A nanobody against a bacterial response regulatory domain-containing protein

The surface this nanobody covers on its target, a bacterial response regulatory domain-containing protein, spans two helices and the loop and strand between them. One helix offers nonpolar side chains, the strand carries two aspartates, and the other helix is rich in lysine and arginine. All structures and outcomes here come from computation, not measurement.

Target sequence: MSIRILIIEAENRFRKNLYQCLQQKGFTVDKVTPQDDVETIFAKEKIDVVLLGVDGLGMKGLSLIRPLKTISPMTEIIIINDSNHMDLSIEGMDLGAFDDFLIPIDIDSLAKRIREAVMRKKQR

Starting nanobody: QVQLVESGGGLVQAEGSLRLSCLVSGDVTNIHHMGWYRQAPGKQREFVARIYSDGDIQYADSVRGRFTISKDNSKKTLYLQMGSLQPEDTAVYYCRLKAFDSYWGQGTQVTVSS

Co-folded model of the target and the binder:
């Protein structure tokens, strides 16, 4: 069964590169920006994992976590962040995110954590 | 109820060593990772080190090579061996456990004098 991922990331080139790499790993992937209507996607698709890019957004980048967990409690959120802003990762996990990943991304490691997030969801 | 209790903090001279322990009490399932964070006066809480359930380990650049994280699952204890301590390492050190929920300890003070 293919794992469905939603990438929420403001930076265009990073968003596209991450999308392509994860598709090559066998995931079903959609991508949007933080300004897009994410709720519409959740109405149409069961999303297993959200990759939430917070770099450059500050605390505003975390504003989606609680609404998303409310709309889809079984969706796991992984925060994509910069090591210089660990406060965002700490706060995001306190808000309900599963984990974070620091840029630059090792795609094999990220894929492993995505699969781990799905496995832990089933144990919930 | 899950509780995290840190110990091992104290006053130490520069270039000294300390070992922090974090005892997990209560039943918790599906632990994803455990880690150490620290907060110096007037600063944001920052990441120090974490260890995943599969054994993967991450360190902050500022402590790599000086600190070692480890765990003993049979004792439900997380450790931080801190070496080559500097005054800049002075902080309250917090243990964290991430499962479905996130759990924090109360913290233990580490003070490094020059």
């Amino acid at each position: 069964m293919s794992i469905r991922i939603l990438i929420i990331e403001a930076e265009n080139r990073f968003r596209k590169n991450l999308y392509q790499c994860l598709q090559q790993k066998g995931f079903t992937v959609d991508k949007v920006t933080p300004q897009d209507d994410v709720e519409t996607i959740f109405a149409k698709e069961k999303i297993d994992v959200v990759l939430l890019g917070v770099d450059g957004l500050g605390m505003k980048g975390l504003s989606l976590i609680r609404p998303l967990k409310t709309i889809s409690p079984m969706t796991e959120i992984i925060i994509i962040n910069d090591s210089n802003h660990m406060d965002l990762s700490i706060e995001g996990m306190d808000l309900g995110a599963f984990d974070d990943f620091l840029i630059p991304i090792d795609i094999d490691s990220l894929a492993k954590r995505i699969r781990e997030a799905v496995m832990r969801k089933k144990q919930r | 109820q899950v509780q995290l209790v840190e110990s091992g903090g104290g006053l130490v001279q520069a270039e000294g060593s300390l070992r922090l322990s974090c005892l997990v009490s209560g039943d918790v399932t599906n632990i994803h990772h455990m880690g150490w964070y620290r907060q110096a006066p007037g600063k944001q809480r920052e990441f120090v080190a974490r260890i995943y359930s599969d054994g993967d380990i991450q360190y902050a650049d500022s402590v790599r090579g000086r600190f070692t994280i480890s765990k003993d699952n049979s004792k439900k204890t997380l450790y931080l061996q801190m070496g080559s301590l500097q005054p800049e390492d002075t902080a309250v050190y917090y243990c964290r456990l991430k499962a479905f929920d996130s759990y924090w300890g109360q913290g233990t003070q580490v003070t490094v004098s020059s």

Numbering runs sequentially along each chain and follows no antibody scheme. Every mutation is in the binder, and each variant is built on and compared with the baseline, the best design so far.

1. The binder's Ser102, in CDR3, hydrogen-bonds to target Asp94. Is the predicted effect of alanine in place of Ser102 on affinity positive, negative or null? Positive, and this becomes the baseline. Alanine makes no steady contact. Elsewhere, binder Tyr37 moves from target Ile90 to Met86 and binder Phe47 reaches target Leu102, while binder Tyr52 and Arg96 lose polar contacts. This reshuffling does not clearly explain the gain.

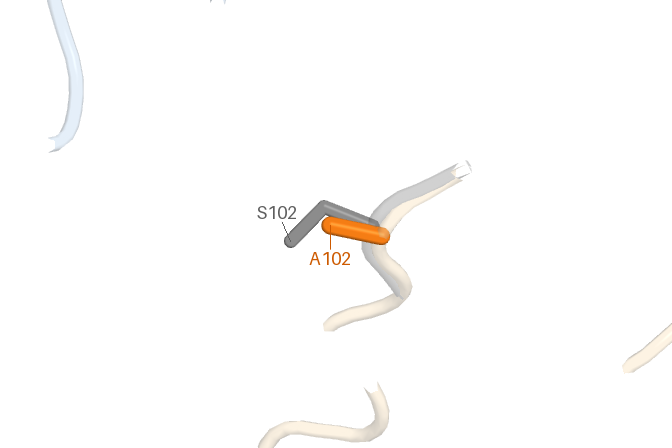
Alanine in place of Ser102, with the old binder laid onto the new pose and no target residue near enough to draw; close-ups show old side chains gray, new ones orange and target residues blue. Dashes in these pictures mark polar contacts in a single prediction; the text counts only contacts that most of the models share.

2. Arg50 in CDR2 forms a salt bridge with target Asp100, and Lys98 in CDR3 hydrogen-bonds to the backbone of target Phe98. What would you expect from glycine in place of Arg50 with tyrosine in place of Lys98? Much weaker predicted binding. No reliable pose emerges. Removing two positive charges near the acidic strand is a plausible cause, though their shares cannot be separated.

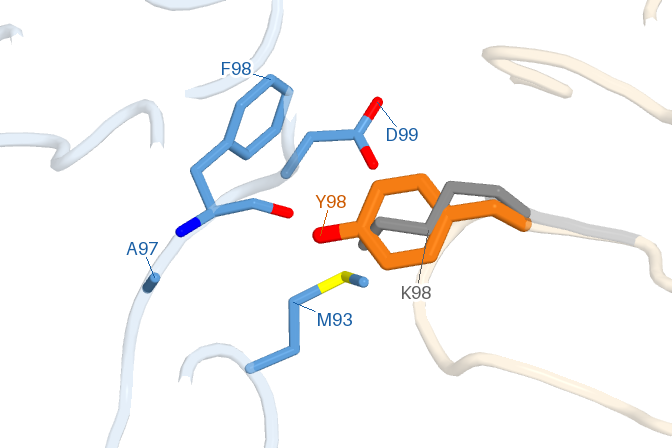
Tyrosine in place of Lys98, laid onto the earlier pose near target Met93, Ala97, Phe98 and Asp99.

3. Gln58 in CDR2 only grazes target Leu102. Will asparagine in place of Gln58 let the binder engage more strongly? No, less strongly in the prediction. The shorter amide has no steady contact. Binder Arg50 gains a salt bridge to target Asp99, but binder Lys98 loses its backbone hydrogen bond, so the cost may be indirect.

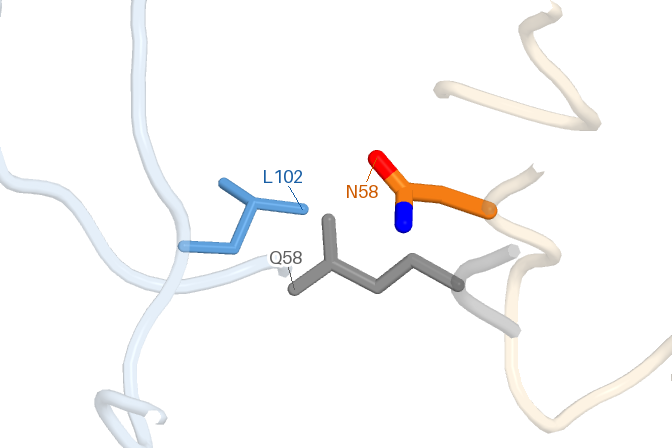
Asparagine in place of Gln58, with target Leu102.

4. Tyr52 in CDR2 rests against target Arg113, and binder Lys98 bonds to the backbone of target Phe98. Phenylalanine in place of Tyr52, with leucine in place of Lys98: keep or toss? Toss; predicted binding worsens greatly, and the binder cannot be placed with confidence. Both mutations remove hydrogen-bonding groups, and either could be responsible.

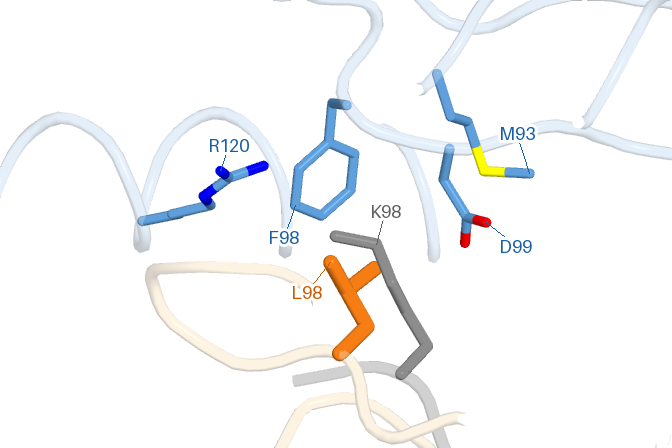
Leucine in place of Lys98, with target Met93, Phe98, Asp99 and Arg120.

5. Is leucine in place of Tyr52, giving up the ring that lies against target Arg113, predicted to strengthen or weaken binding? To weaken it sharply, leaving no dependable pose. A flat aromatic ring suits an arginine neighbor better than a branched aliphatic chain does, so tyrosine probably helps hold this particular orientation.

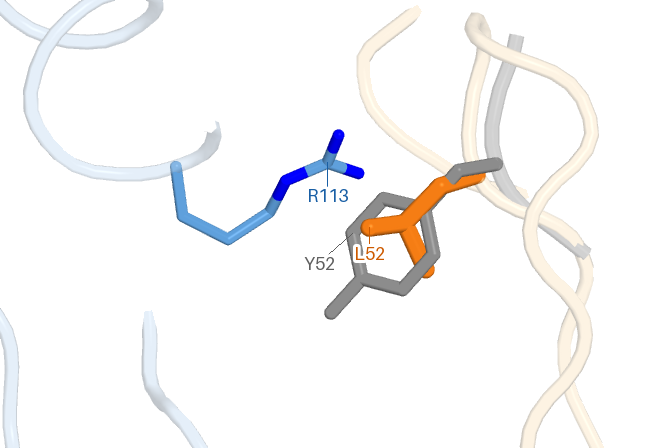
Leucine in place of Tyr52, laid onto the earlier pose near target Arg113.

6. His33 in CDR1 touches and hydrogen-bonds to target Asp99, while Arg96 in CDR3 lies against target Met93. Do phenylalanine in place of His33 and leucine in place of Arg96 make a weaker binder? Not weaker; stronger, in fact, by prediction, and both enter the baseline. Both new side chains pack against Met93, whose greasy side chain plausibly prefers nonpolar company. Binder Arg50 and Tyr52 also gain polar contacts with target Asp99. Neither mutation can claim the credit alone.

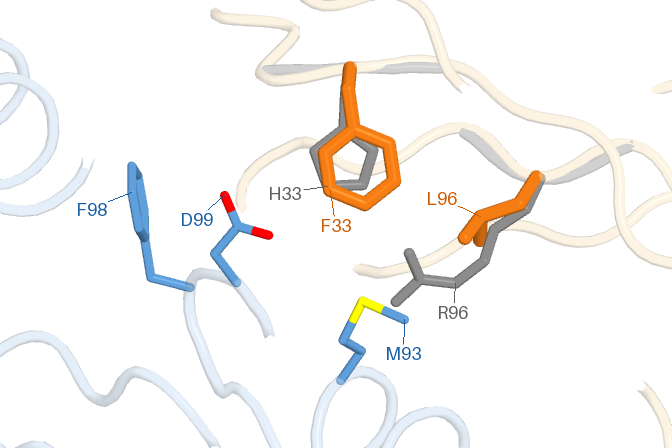
Phenylalanine in place of His33 and leucine in place of Arg96, with the old binder overlaid and target Met93, Phe98 and Asp99.

7. Binder Tyr52 now hydrogen-bonds to target Asp99 and packs against it and Arg113. Binder Lys98 touches target Met93 and bonds to the backbone of Ala97. Is the computed effect of tryptophan in place of both Tyr52 and Lys98 positive, negative or null? Strongly negative. No trustworthy pose is found, perhaps because one or both bulky rings cannot fit.

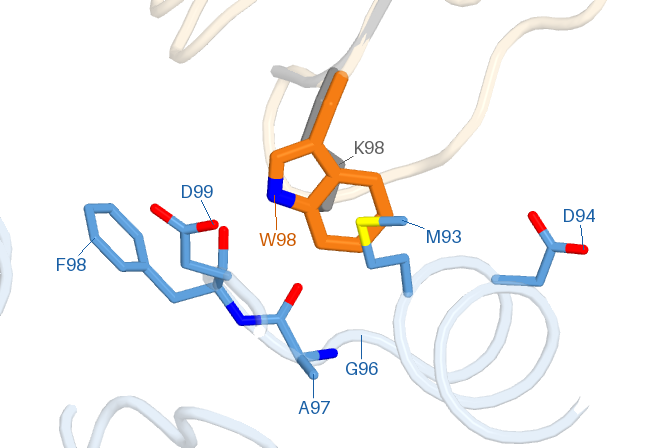
Tryptophan in place of Lys98, laid onto the earlier pose near target Met93, Asp94, Ala97 and Phe98.

8. What would you expect from just glutamine in place of Lys98, the residue contacting target Met93 and the Ala97 backbone? Far weaker predicted binding. Glutamine keeps the hydrogen bond but loses the packing on Met93. The bond alone is evidently insufficient, and lysine's long hydrocarbon stem, its charge or both probably matter.

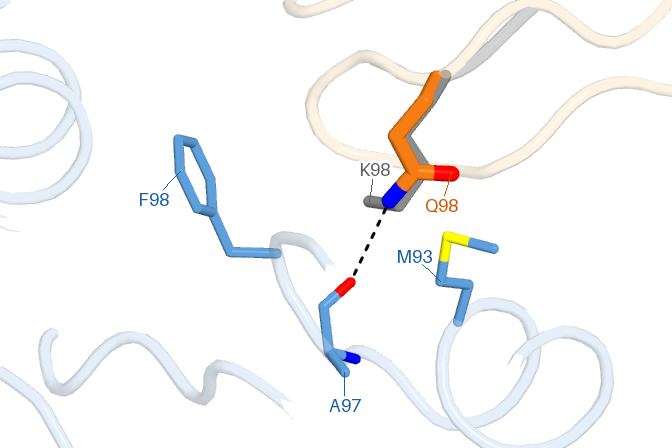
Glutamine in place of Lys98, with target Met93, Ala97 and Phe98.

9. The backbone of Ile31 in CDR1 bonds to target Arg120, and Asp56 in CDR2 forms salt bridges with target Lys112 and Arg113. Will aspartate in place of Ile31 with tyrosine in place of Asp56 strengthen engagement? No, modelled binding is weaker. The backbone bond survives, but tyrosine merely brushes Arg113, and binder Asp54 loses its own bridge to that arginine. Lost charge pairing is a likely contributor.

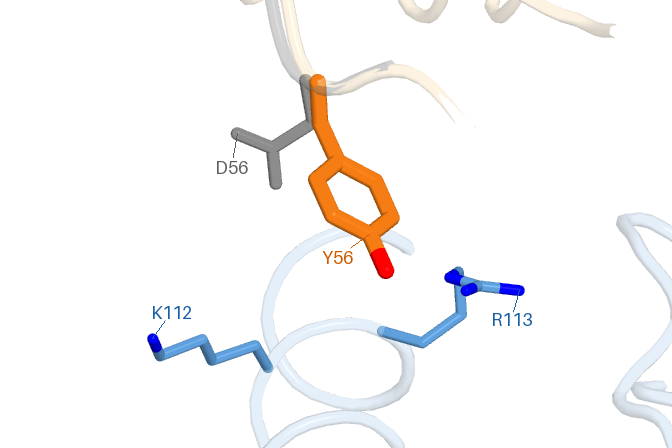
Tyrosine in place of Asp56, with target Lys112 and Arg113.

10. Binder Asp56 pairs with target Lys112 and Arg113, while binder Ala102 lightly touches target Met93 and Asp94. Glycine in place of Asp56, with tyrosine in place of Ala102: keep or toss? Either; predicted binding is about the same, so the baseline stays. In a different pose, glycine has no steady partner, while tyrosine packs on Met93 and hydrogen-bonds to Asp94. These contacts may offset the lost bridges.

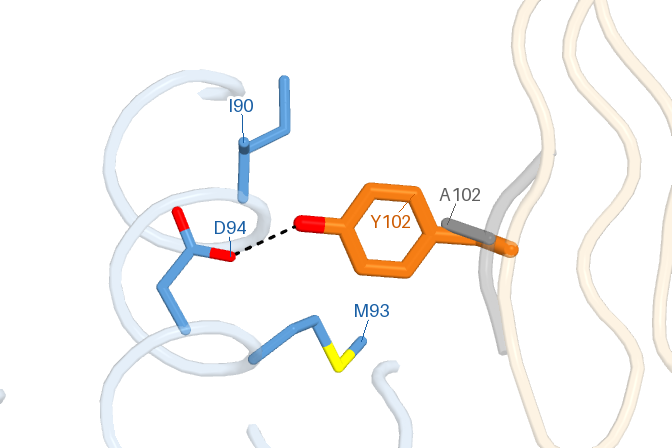
Tyrosine in place of Ala102, with the old binder overlaid and target Ile90, Met93 and Asp94.

11. Asp54 in CDR2 bridges to target Lys112 and Arg113 but sits near the like-charged Glu116. Is isoleucine in place of Asp54 predicted to strengthen or weaken binding? To weaken it. Isoleucine packs against Glu116 and makes neither bridge, suggesting that the attractions outweigh the repulsion.

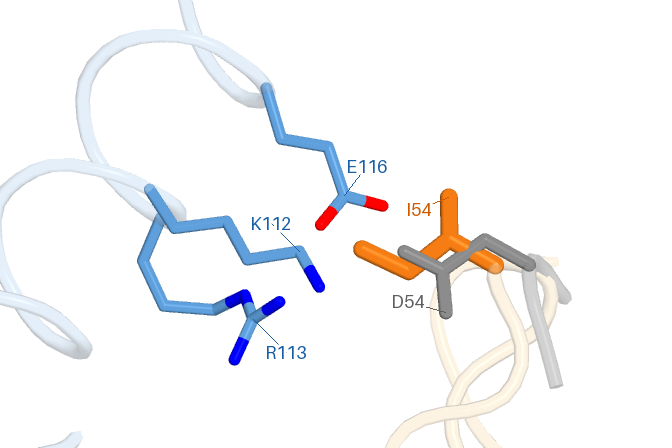
Isoleucine in place of Asp54, with target Lys112, Arg113 and Glu116.

12. Binder Phe33 packs against target Met93. Does alanine in place of Phe33 make a weaker binder? Yes, a much weaker one in the prediction. Alanine has no steady contact, and a new hydrogen bond from binder Ser53 to target Arg120 does not compensate. A methyl group is probably too small to fill the space beside Met93.

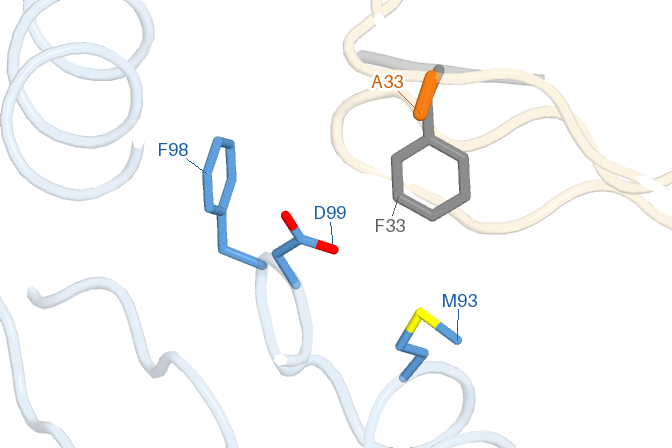
Alanine in place of Phe33, with target Met93, Phe98 and Asp99.

13. Asn30 in CDR1 bonds through its backbone to target Arg120, and binder Asp54 pairs with target Lys112 and Arg113. Is the predicted effect of aspartate in place of Asn30 with glutamate in place of Asp54 positive, negative or null? Negative. The backbone bond persists, but glutamate trades both bridges for one to Arg120 and remains near target Glu116, with which binder His32 loses a hydrogen bond. Side-chain length may matter, although the other mutation clouds that reading.

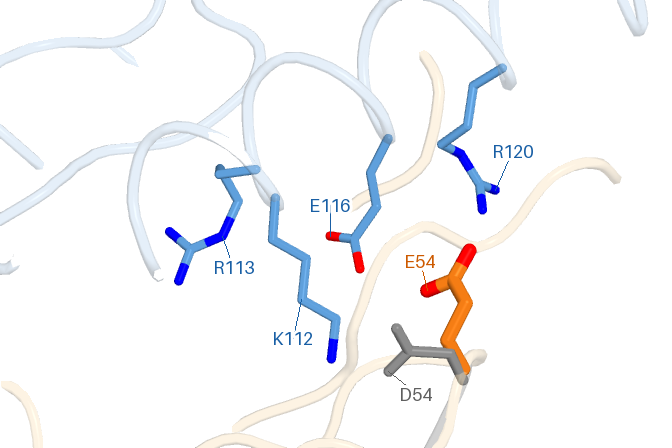
Glutamate in place of Asp54, with target Lys112, Arg113, Glu116 and Arg120.

14. Binder Asn30 has its backbone bond to target Arg120, and binder Ala102 skims target Met93 and Asp94. What would you expect from tryptophan in place of Asn30 with aspartate in place of Ala102? A large loss of predicted binding. The complex has no convincing pose. The new aspartate might repel Asp94, or the tryptophan might crowd the interface.

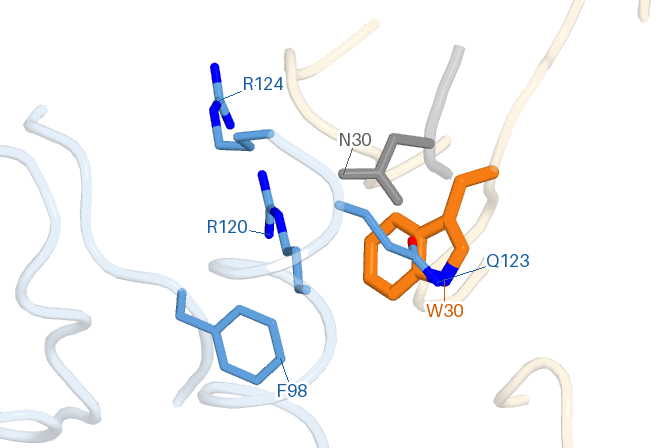
Tryptophan in place of Asn30, with target Phe98, Arg120, Gln123 and Arg124.

15. Will glutamate in place of Tyr52, the binder's ring against target Asp99 and Arg113, strengthen engagement? No, predicted binding is about as strong, and the baseline is unchanged. The binder adopts another pose, in which glutamate just grazes target Leu102. That contact does not explain the tie, but tyrosine's value seems specific to the baseline's orientation.

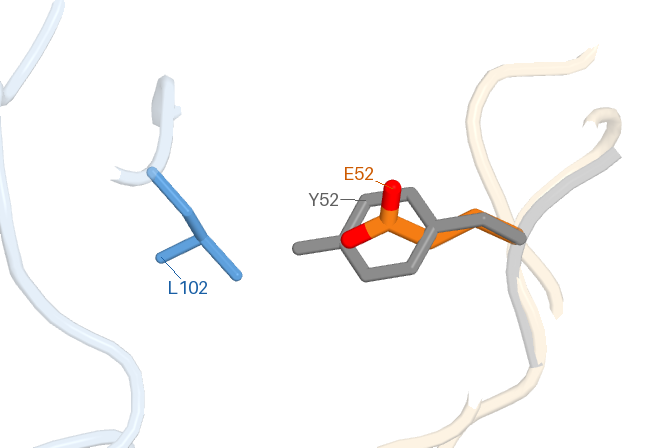
Glutamate in place of Tyr52, with the old binder overlaid and target Leu102.

16. Binder Tyr52 contacts target Asp99 and Arg113, and binder Asp56 bridges to target Lys112 and Arg113. Arginine in place of Tyr52, with glutamate in place of Asp56: keep or toss? Toss; modelled binding is far worse. The pose shifts, and arginine pairs with target Asp100 but approaches the positive Arg113. Glutamate finds no steady partner, and binder Arg50 loses its bridge to target Asp99. Repulsion and lost bridges may both contribute.

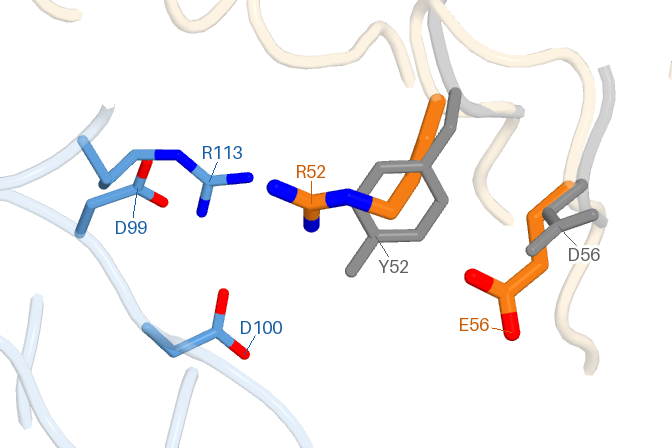
Arginine in place of Tyr52 and glutamate in place of Asp56, with the old binder overlaid and target Asp99, Asp100 and Arg113.

17. Binder Asn30 bonds by its backbone to target Arg120, and binder Asp56 pairs with target Lys112 and Arg113. Is aspartate in place of Asn30 with threonine in place of Asp56 predicted to strengthen or weaken binding? To weaken it greatly. The backbone bond remains, but threonine scarcely reaches Lys112, and binder Asp54 loses Arg113. Broken charge pairing is again a suspect, though neither mutation is isolated.

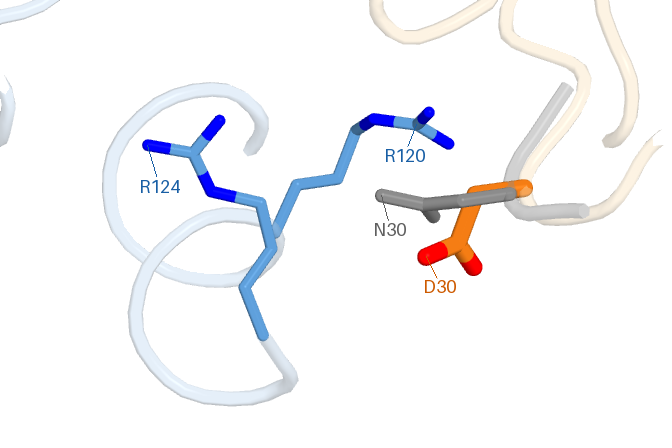
Aspartate in place of Asn30, with target Arg120 and Arg124.

18. Neither Gln58 in CDR2 nor Phe100 in CDR3 has a steady target contact in the baseline. Do phenylalanine in place of Gln58 and aspartate in place of Phe100 make a weaker binder? No, a stronger one by prediction, and both are carried forward. The phenylalanine lightly touches target Ser109, and the aspartate forms a salt bridge with target Arg124. The bridge is the more obvious explanation, but the mutations are only tested together.

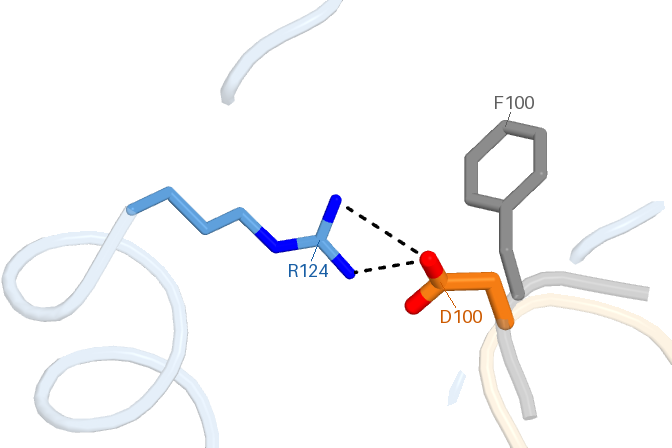
Aspartate in place of Phe100, with target Arg124.

19. Binder Tyr52 still contacts target Asp99 and Arg113. Is the computed effect of asparagine in place of Tyr52 positive, negative or null? Negative. The pose changes and asparagine has no steady contact, presumably because a short amide cannot stand in for the ring in the baseline's orientation.

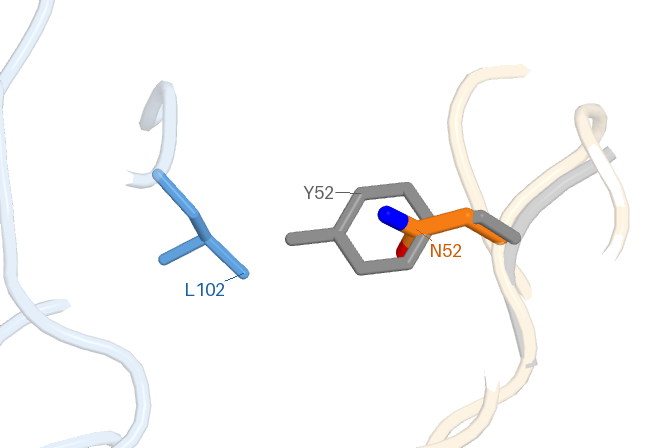
Asparagine in place of Tyr52, with the old binder overlaid and target Leu102.

The best design is variant 18, with a confidently modelled interface and far better predicted binding than the start. Its mutations are Phe33, Phe58, Leu96, Asp100 and Ala102.

Final nanobody: QVQLVESGGGLVQAEGSLRLSCLVSGDVTNIHFMGWYRQAPGKQREFVARIYSDGDIFYADSVRGRFTISKDNSKKTLYLQMGSLQPEDTAVYYCLLKADDAYWGQGTQVTVSS

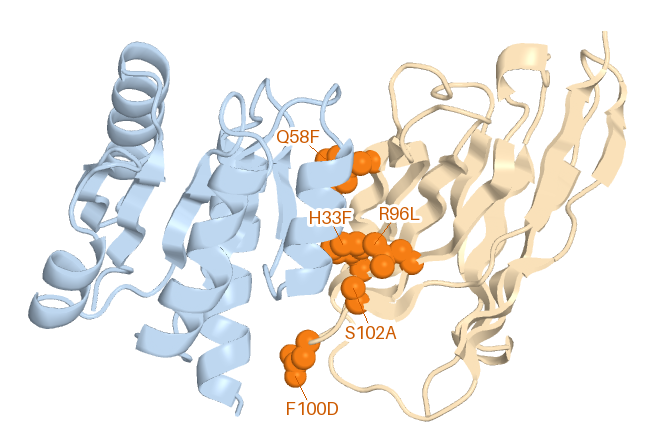
The whole final complex, with the target pale blue, the binder pale orange and side chains that differ from the start as orange spheres.

The predictions favor nonpolar cover for target Met93, supplied by a large side chain at binder position 33 alongside Leu96 and the stem of Lys98, which also bonds to the target's Ala97 backbone. Binder framework residues Tyr37, Arg45, Phe47 and Trp104 cover target Ile90 and Met86, although their importance is untested.

Around this patch, the predictions favor complementary charges: binder Arg50 facing target Asp99 and Asp100, aspartates at binder positions 54 and 56 facing target Lys112 and Arg113, and probably binder Asp100 facing target Arg124. Tyrosine at binder position 52 appears to secure this pose, and alanine is preferred to serine at 102.

They argue against cutting binder Phe33 down to alanine, replacing Lys98, or putting leucine, asparagine or perhaps a positive charge at 52. Removing or lengthening the CDR2 aspartates also fares poorly, except in one variant that finds a different pose with new contacts.